# Recognition of a HEPN domain-containing protein by a nanobody

The target is a HEPN domain-containing protein from Desulfobacterales.

Target sequence: MPAKDKHLDIIDRNYKTLIHLSNPEPSDYTEWCIIIIYYMAFHYIQAYLDVNINEHPSSHAVLQNKIKNITQLKPLYGKYRQLEDDSRKARYEGQGFTIYSIRSDNLKNFQEIQNMIFTLLNIQDRQKYDLYKLFPLKRHS

Starting nanobody, numbered sequentially along its chain: EVQLVESGGGVVQPGGSLRLSCVASRIAVSDNVMAWYRQTPGNQRDWLATISDGGITVYADSVKGRFTVSRDNAKNTVYLQMNSLRPEDTALYYCRDNTNRYWGQGTLVTVSS

The two are predicted to dock like this:
Amino acid sequence: MPAKDKHLDIIDRNYKTLIHLSNPEPSDYTEWCIIIIYYMAFHYIQAYLDVNINEHPSSHAVLQNKIKNITQLKPLYGKYRQLEDDSRKARYEGQGFTIYSIRSDNLKNFQEIQNMIFTLLNIQDRQKYDLYKLFPLKRHS
Amino acid sequence: EVQLVESGGGVVQPGGSLRLSCVASRIAVSDNVMAWYRQTPGNQRDWLATISDGGITVYADSVKGRFTVSRDNAKNTVYLQMNSLRPEDTALYYCRDNTNRYWGQGTLVTVSS
């Protein structure tokens, strides 16, 4: 199985994990949701690197450098960096995140990365995920 | 407002099967993340299964392999097929629109030996 397809399979599994974590409310697991959203984006980038340059970086630093220096990926650099930074804060700094900030920042950046990679790789056999459907804003009680 | 109406609950012997239905109004089930939960007296509602807007299904370990969530978009209905039922499956079963946070009224399932 091509390494691209292994990365896409991992993304699909991580989407199912997000479904698990959103029940009954994603607000119970915001840090883990942020971590998983970042890893879904990471694997989209890995899929691109596999197909287009046959590389499989194991280091986050090397992968960041590839995004910054590859013309077709460069528009994603800031978006990817914000996702990674929030993932690090979620793992190590005990940062509080809200559903509002996840929707306005993390989901926006993820959606842009997902859309670009689908276009660049002409992915036709996988589902694009609308993560906004998993992170509803609170309703007035 | 969203309305979700569950039906199909009843009394069944262990090892039996039931299919629950959840008819939605004012939303399309195909545009929303829909889920099934159950509740026993004195306990929190337990998540069982989800069907995403894209049709992807996820199950709690306790029901995986025995329960199947599905939908019929033309009928705007979500289903829960429950097979190999056990006495511990006795509960009030709820449909939920997780995207809009609306609950159904519930349908009672009793599995008696």

All structures and binding effects described here are computed predictions, and none has been measured.

## CDR2 between a target helix and loop

Change the binder's isoleucine 56 to leucine and what you get is a large decline in predicted binding. In the starting design, this CDR2 residue nestles between the target's helical Tyr15 and Lys16 and its loop residues Gln127 and Tyr129. With leucine, the binder cannot be placed reliably. The two side chains are similar in size and hydrophobicity but branch at different carbons, which suggests that shape matters here.

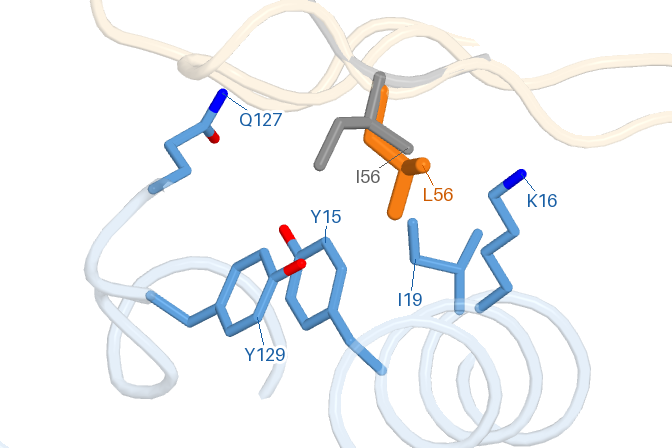
Isoleucine 56 to leucine, laid onto the earlier design's pose near target Tyr15, Lys16, Gln127 and Tyr129, with the old side chain gray, the new one orange and target residues blue. Here and below, any dashes link polar atoms that lie close in one sampled model; the description keeps to bonds found in a majority of the models.

## CDR3 and the target's C-terminal loop

With the change of arginine 101 to glutamate, interaction with the target is predicted to be strongly disfavoured. The binder's Arg101 forms a salt bridge with target Glu25, hydrogen-bonds to the backbone of Pro136 and Leu137, and lies against Pro136, Lys138 and Arg139. The variant yields no dependable complex, plausibly because it brings a negative charge close to Glu25.

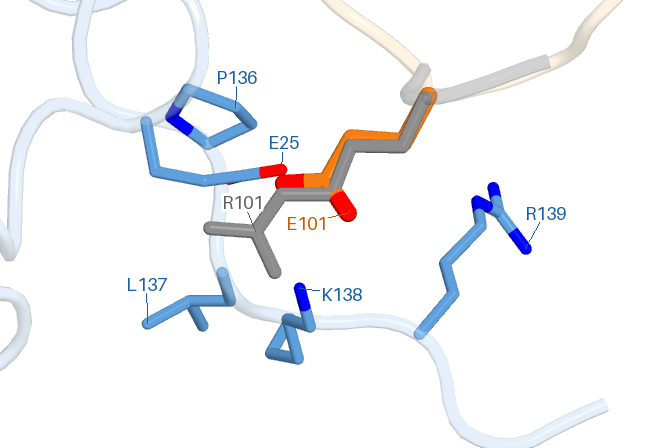
Arginine 101 to glutamate, beside target Glu25 and Pro136 through Arg139.

The arginine 101 to lysine variant is predicted to engage the target less strongly than the running best does. Lysine keeps the salt bridge to target Glu25 and the contact with Pro136, but gives up the backbone hydrogen bonds and the contacts with Lys138 and Arg139. Elsewhere, binder Tyr102 reaches target His140, while binder Thr50 loses its hydrogen bond to target Asn23. Positive charge alone apparently cannot replace broader contact with this loop.

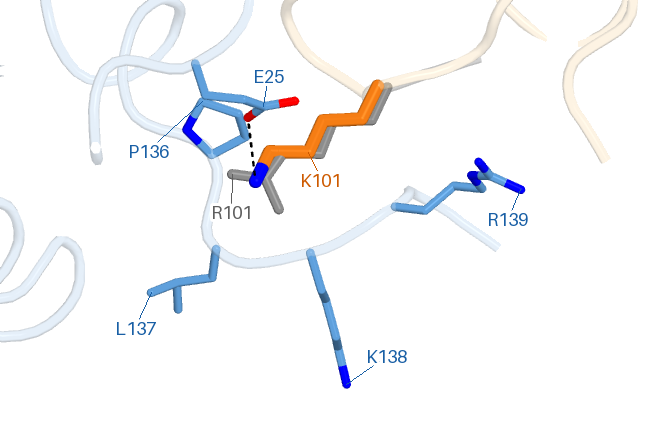
Arginine 101 to lysine, beside target Glu25 and Pro136 through Arg139.

## CDR1 and CDR2 along the target helix

For the serine 52 to valine variant, we would expect binding to be far weaker than the running best's. The binder's small Ser52, in CDR2, rests against target Tyr15, and with valine no trustworthy arrangement emerges. A branched side chain may be too bulky for this spot, or the hydroxyl may help the loop hold its shape.

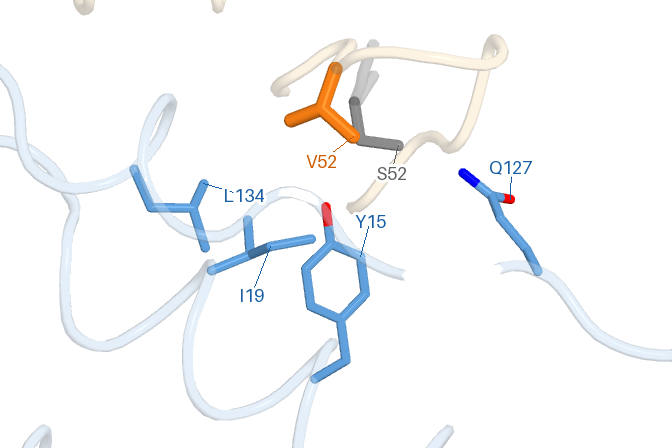
Serine 52 to valine, with target Tyr15, Ile19, Gln127 and Leu134.

Change serine 52 to arginine and the result is a decline in predicted binding. The modelled binder adopts a different pose, in which Arg52 touches and hydrogen-bonds to the target's Val51 and Asn52, the former through its backbone. These contacts replace the one with Tyr15. As with valine, a reasonable inference is that the original site has little room for a larger residue.

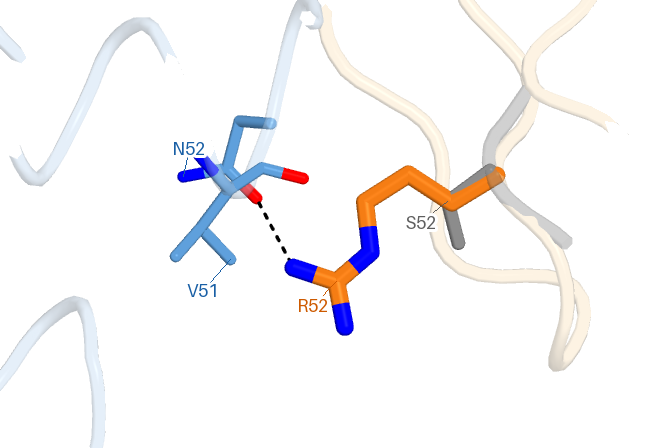
Serine 52 to arginine, with the old binder laid onto the new pose near target Val51 and Asn52.

In the alanine 35 to phenylalanine variant, the computed interaction is heavily disfavoured. The binder's Ala35, in CDR1, only grazes target Asn23, and the variant has no well-defined placement on the target. Light contact need not mean spare room: an aromatic ring could crowd Asn23 or the binder residues that hydrogen-bond to it.

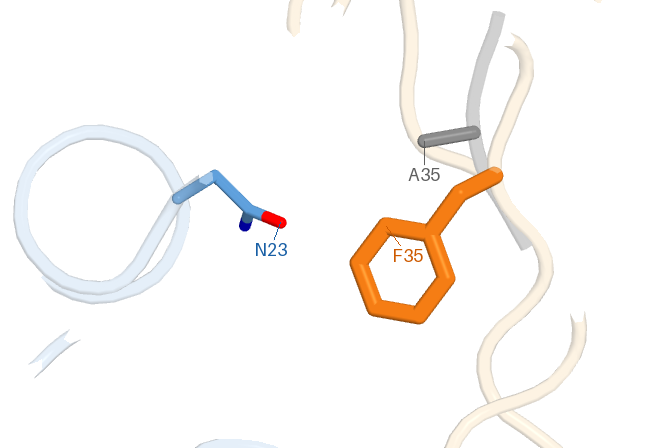
Alanine 35 to phenylalanine, near target Asn23.

The threonine 57 to asparagine variant is predicted to engage the target much less strongly than the running best, which is still the starting design. Binder Thr57, in CDR2, makes only glancing contact with target Lys16, yet with asparagine the complex can no longer be modelled with confidence. The contacts do not explain this, although the β-branched threonine might support the strand carrying binder Ile56 and Val58.

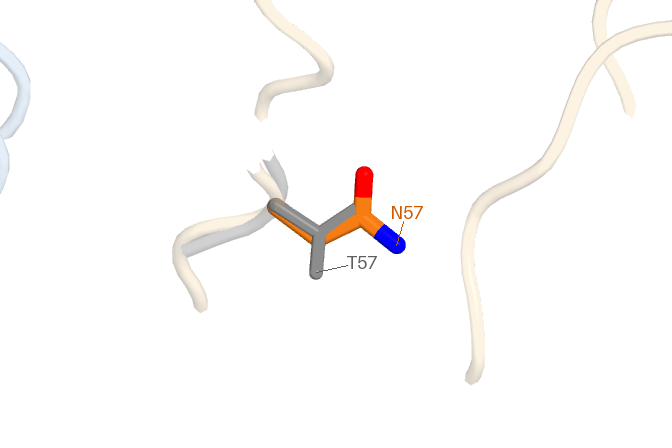
Threonine 57 to asparagine, with no target residue close enough to be drawn.

## CDR3 and CDR2 along the target's C-terminal stretch

For the threonine 99 to serine variant, we would expect binding to be stronger than the running best's. At this CDR3 position, both residues lie against target Lys133 and hydrogen-bond to its backbone. The only other difference is that binder Arg101 loses its hydrogen bond to the backbone of target Pro136, so the contacts offer no clear reason for the gain. Shedding a methyl group while keeping the hydroxyl may ease a close fit. Ser99 is carried forward.

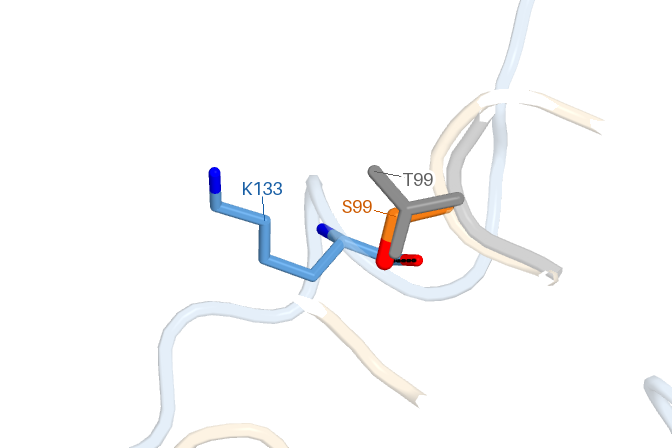
Threonine 99 to serine, beside target Lys133.

Change glycine 54 to asparagine and you get essentially no shift in predicted binding. In CDR2, Gly54 hydrogen-bonds through its backbone to target Gln127. Asparagine leans on Gln127 and hydrogen-bonds both to it and to the backbone of Lys128, but binder Ile56 loses touch with Gln127. The gains and the loss may cancel, and glycine stays.

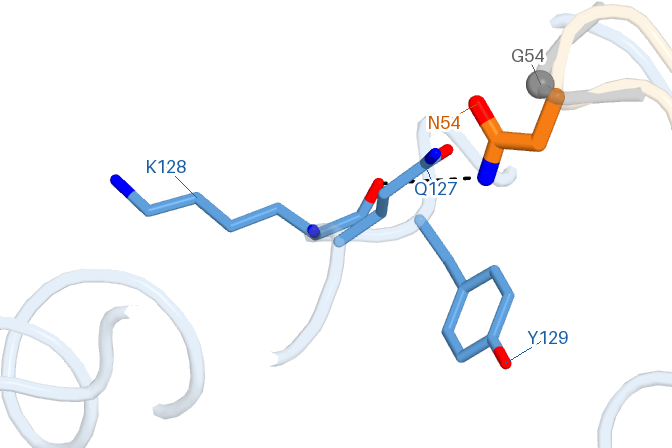
Glycine 54 to asparagine, with target Gln127, Lys128 and Tyr129.

With the change of tyrosine 102 to isoleucine, the modelled interaction is largely unaffected. In the running best, this CDR3 tyrosine only brushes target Arg139, whereas isoleucine settles against it. Closer contact with a residue so near the end of the target chain seems to be worth little, and the change is not kept.

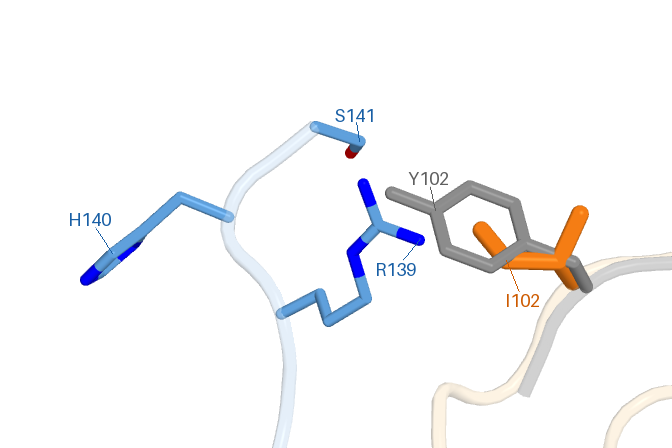
Tyrosine 102 to isoleucine, with target Arg139, His140 and Ser141.

The tyrosine 102 to histidine variant is predicted to engage the target about as strongly as the running best does. The smaller, more polar ring skims target Arg139 just as tyrosine does. Together with the isoleucine result, this suggests a tolerant position at the rim of the interface. Tyr102 remains.

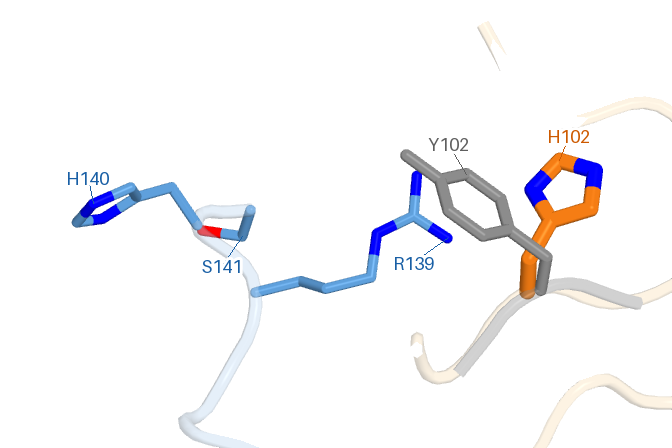
Tyrosine 102 to histidine, with target Arg139, His140 and Ser141.

For the serine 99 to methionine variant, expected binding is far weaker than the running best's. Binder Ser99 sits against target Lys133 and hydrogen-bonds to its backbone, while the variant finds no convincing binding mode. Methionine is longer than serine or threonine and lacks their hydroxyl, so crowding, a lost hydrogen bond or both could be responsible.

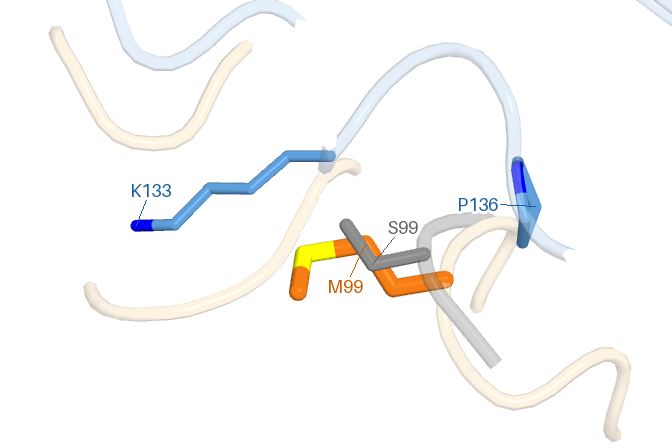
Serine 99 to methionine, with target Lys133 and Pro136.

Change arginine 101 to isoleucine and what you get is an improvement in predicted binding. The side chain gives up its salt bridge to target Glu25, its hydrogen bond to the Leu137 backbone and its contact with Arg139. Isoleucine lies against Pro136 and Lys138, and the backbone of binder Asn100 gains a hydrogen bond to target Arg139. A compact hydrophobic group probably suits the proline ring and the aliphatic part of Lys138, and it avoids the cost of stripping water from a charge, which arginine, lysine and glutamate would all face. Ile101 joins Ser99 in the running best.

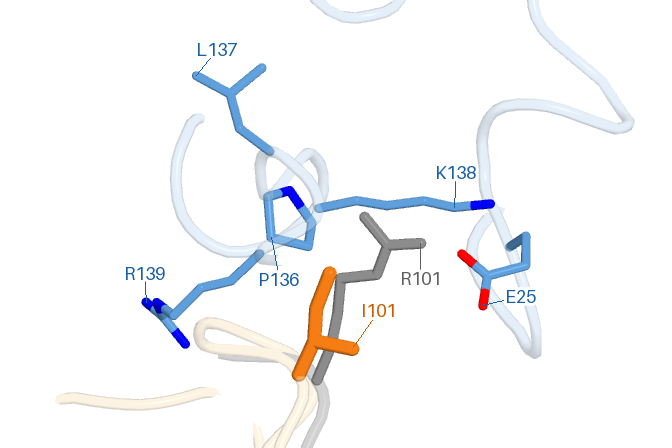
Arginine 101 to isoleucine, beside target Glu25 and Pro136 through Arg139.

## The surface around target Asn23 and Leu134

In the arginine 96 to lysine variant, the predicted interaction is about unchanged. This CDR3 position keeps its hydrogen bond to the backbone of target Pro24 but loses its salt bridge with Glu25. Binder Thr50 and Asn98 both lose hydrogen bonds to target Asn23, and Asn98 gains one to the backbone of target Lys133. That new bond may partly compensate, but the contacts do not fully account for the even result. Arg96 is retained.

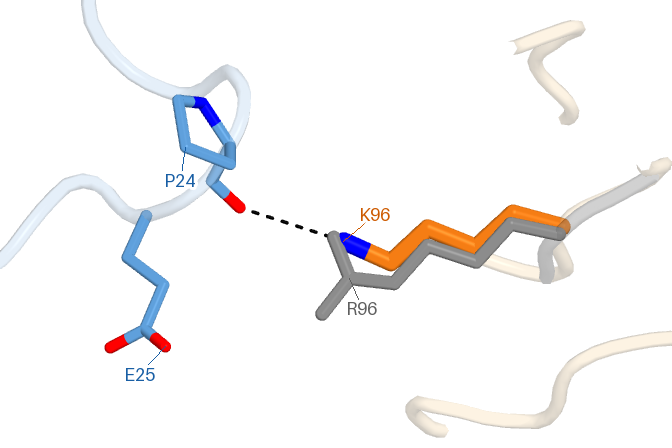
Arginine 96 to lysine, with target Pro24 and Glu25.

The valine 33 to leucine variant is computed to engage the target less strongly than the running best does. In CDR1, Val33 fits against target Lys133 and Leu134. Leucine keeps these contacts and extends to Ile19, but binder Thr50 loses its hydrogen bond to target Asn23. Since the Lys96 variant loses that bond without evident harm, the extra bulk of leucine may itself be straining the fit.

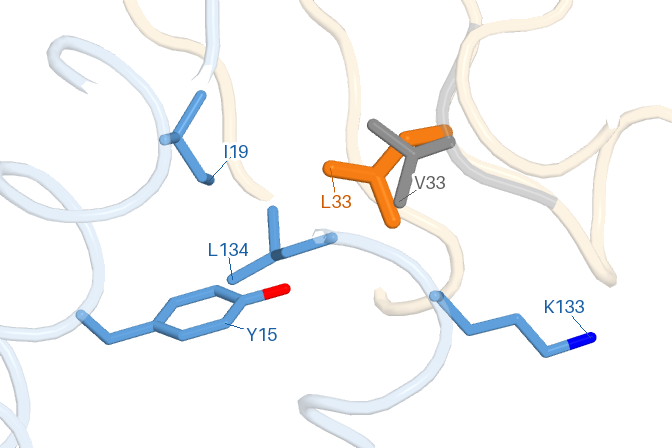
Valine 33 to leucine, with target Tyr15, Ile19, Lys133 and Leu134.

For the asparagine 98 to histidine variant, we would expect stronger binding than the running best's. In CDR3, Asn98 hydrogen-bonds to target Asn23. Histidine trades this for a hydrogen bond to the backbone of Leu134 and tucks against Ser22, Leu134 and Pro136. Its flat, polar ring appears to fill the space between two target segments more completely while still providing a hydrogen bond. His98 is kept.

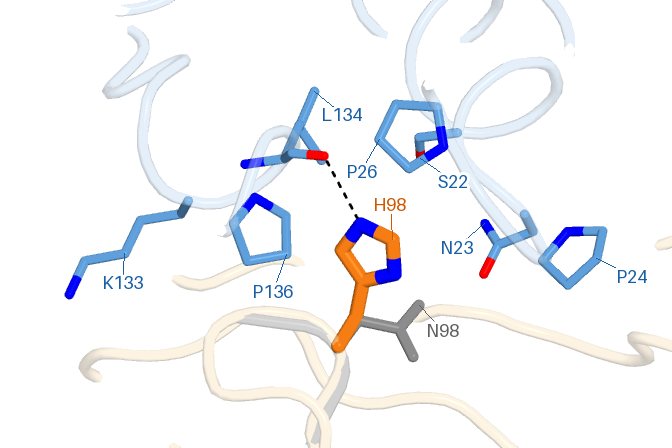
Asparagine 98 to histidine, with target Ser22, Asn23, Leu134 and Pro136 among the residues drawn.

## The interface as a whole

The overall best design combines threonine 99 to serine, arginine 101 to isoleucine and asparagine 98 to histidine, all in CDR3. It is predicted to bind far better than the starting design, and its interface is modelled with confidence.

Final sequence: EVQLVESGGGVVQPGGSLRLSCVASRIAVSDNVMAWYRQTPGNQRDWLATISDGGITVYADSVKGRFTVSRDNAKNTVYLQMNSLRPEDTALYYCRDHSNIYWGQGTLVTVSS

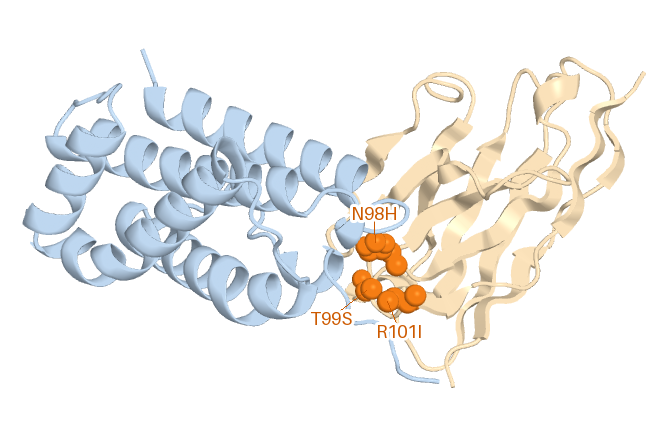
The whole final complex, with the target pale blue, the binder pale orange and the side chains that differ from the start as orange spheres.

The predictions favour a binder that spans the target's Tyr15 to Glu25 segment and its Gln127 to Arg139 stretch. In CDR3, they favour a hydrogen-bonding ring at position 98 against target Leu134 and Pro136, a small hydroxyl side chain at 99 beside Lys133, and a branched hydrophobic residue at 101 against Pro136 and Lys138. Salt bridges to target Glu25 appear dispensable. Binder position 96 accepts either arginine or lysine, and positions 54 and 102 tolerate the changes tried.

In CDR1 and CDR2, the predictions favour preserving the existing fit: valine at 33, alanine at 35, serine at 52 against target Tyr15, isoleucine at 56 between helix and loop, and threonine at 57. Binder Tyr37, Trp47, Thr50 and Val58 also contact the target between Lys16 and Pro24, although no variant tests them.

They disfavour added bulk at binder positions 33, 35, 52 and 99, altered branching at 56, asparagine at 57, and lysine or especially glutamate at 101. On this surface, predicted binding seems to depend more on closely fitting shapes and hydrogen bonds to the target's backbone than on pairing charges.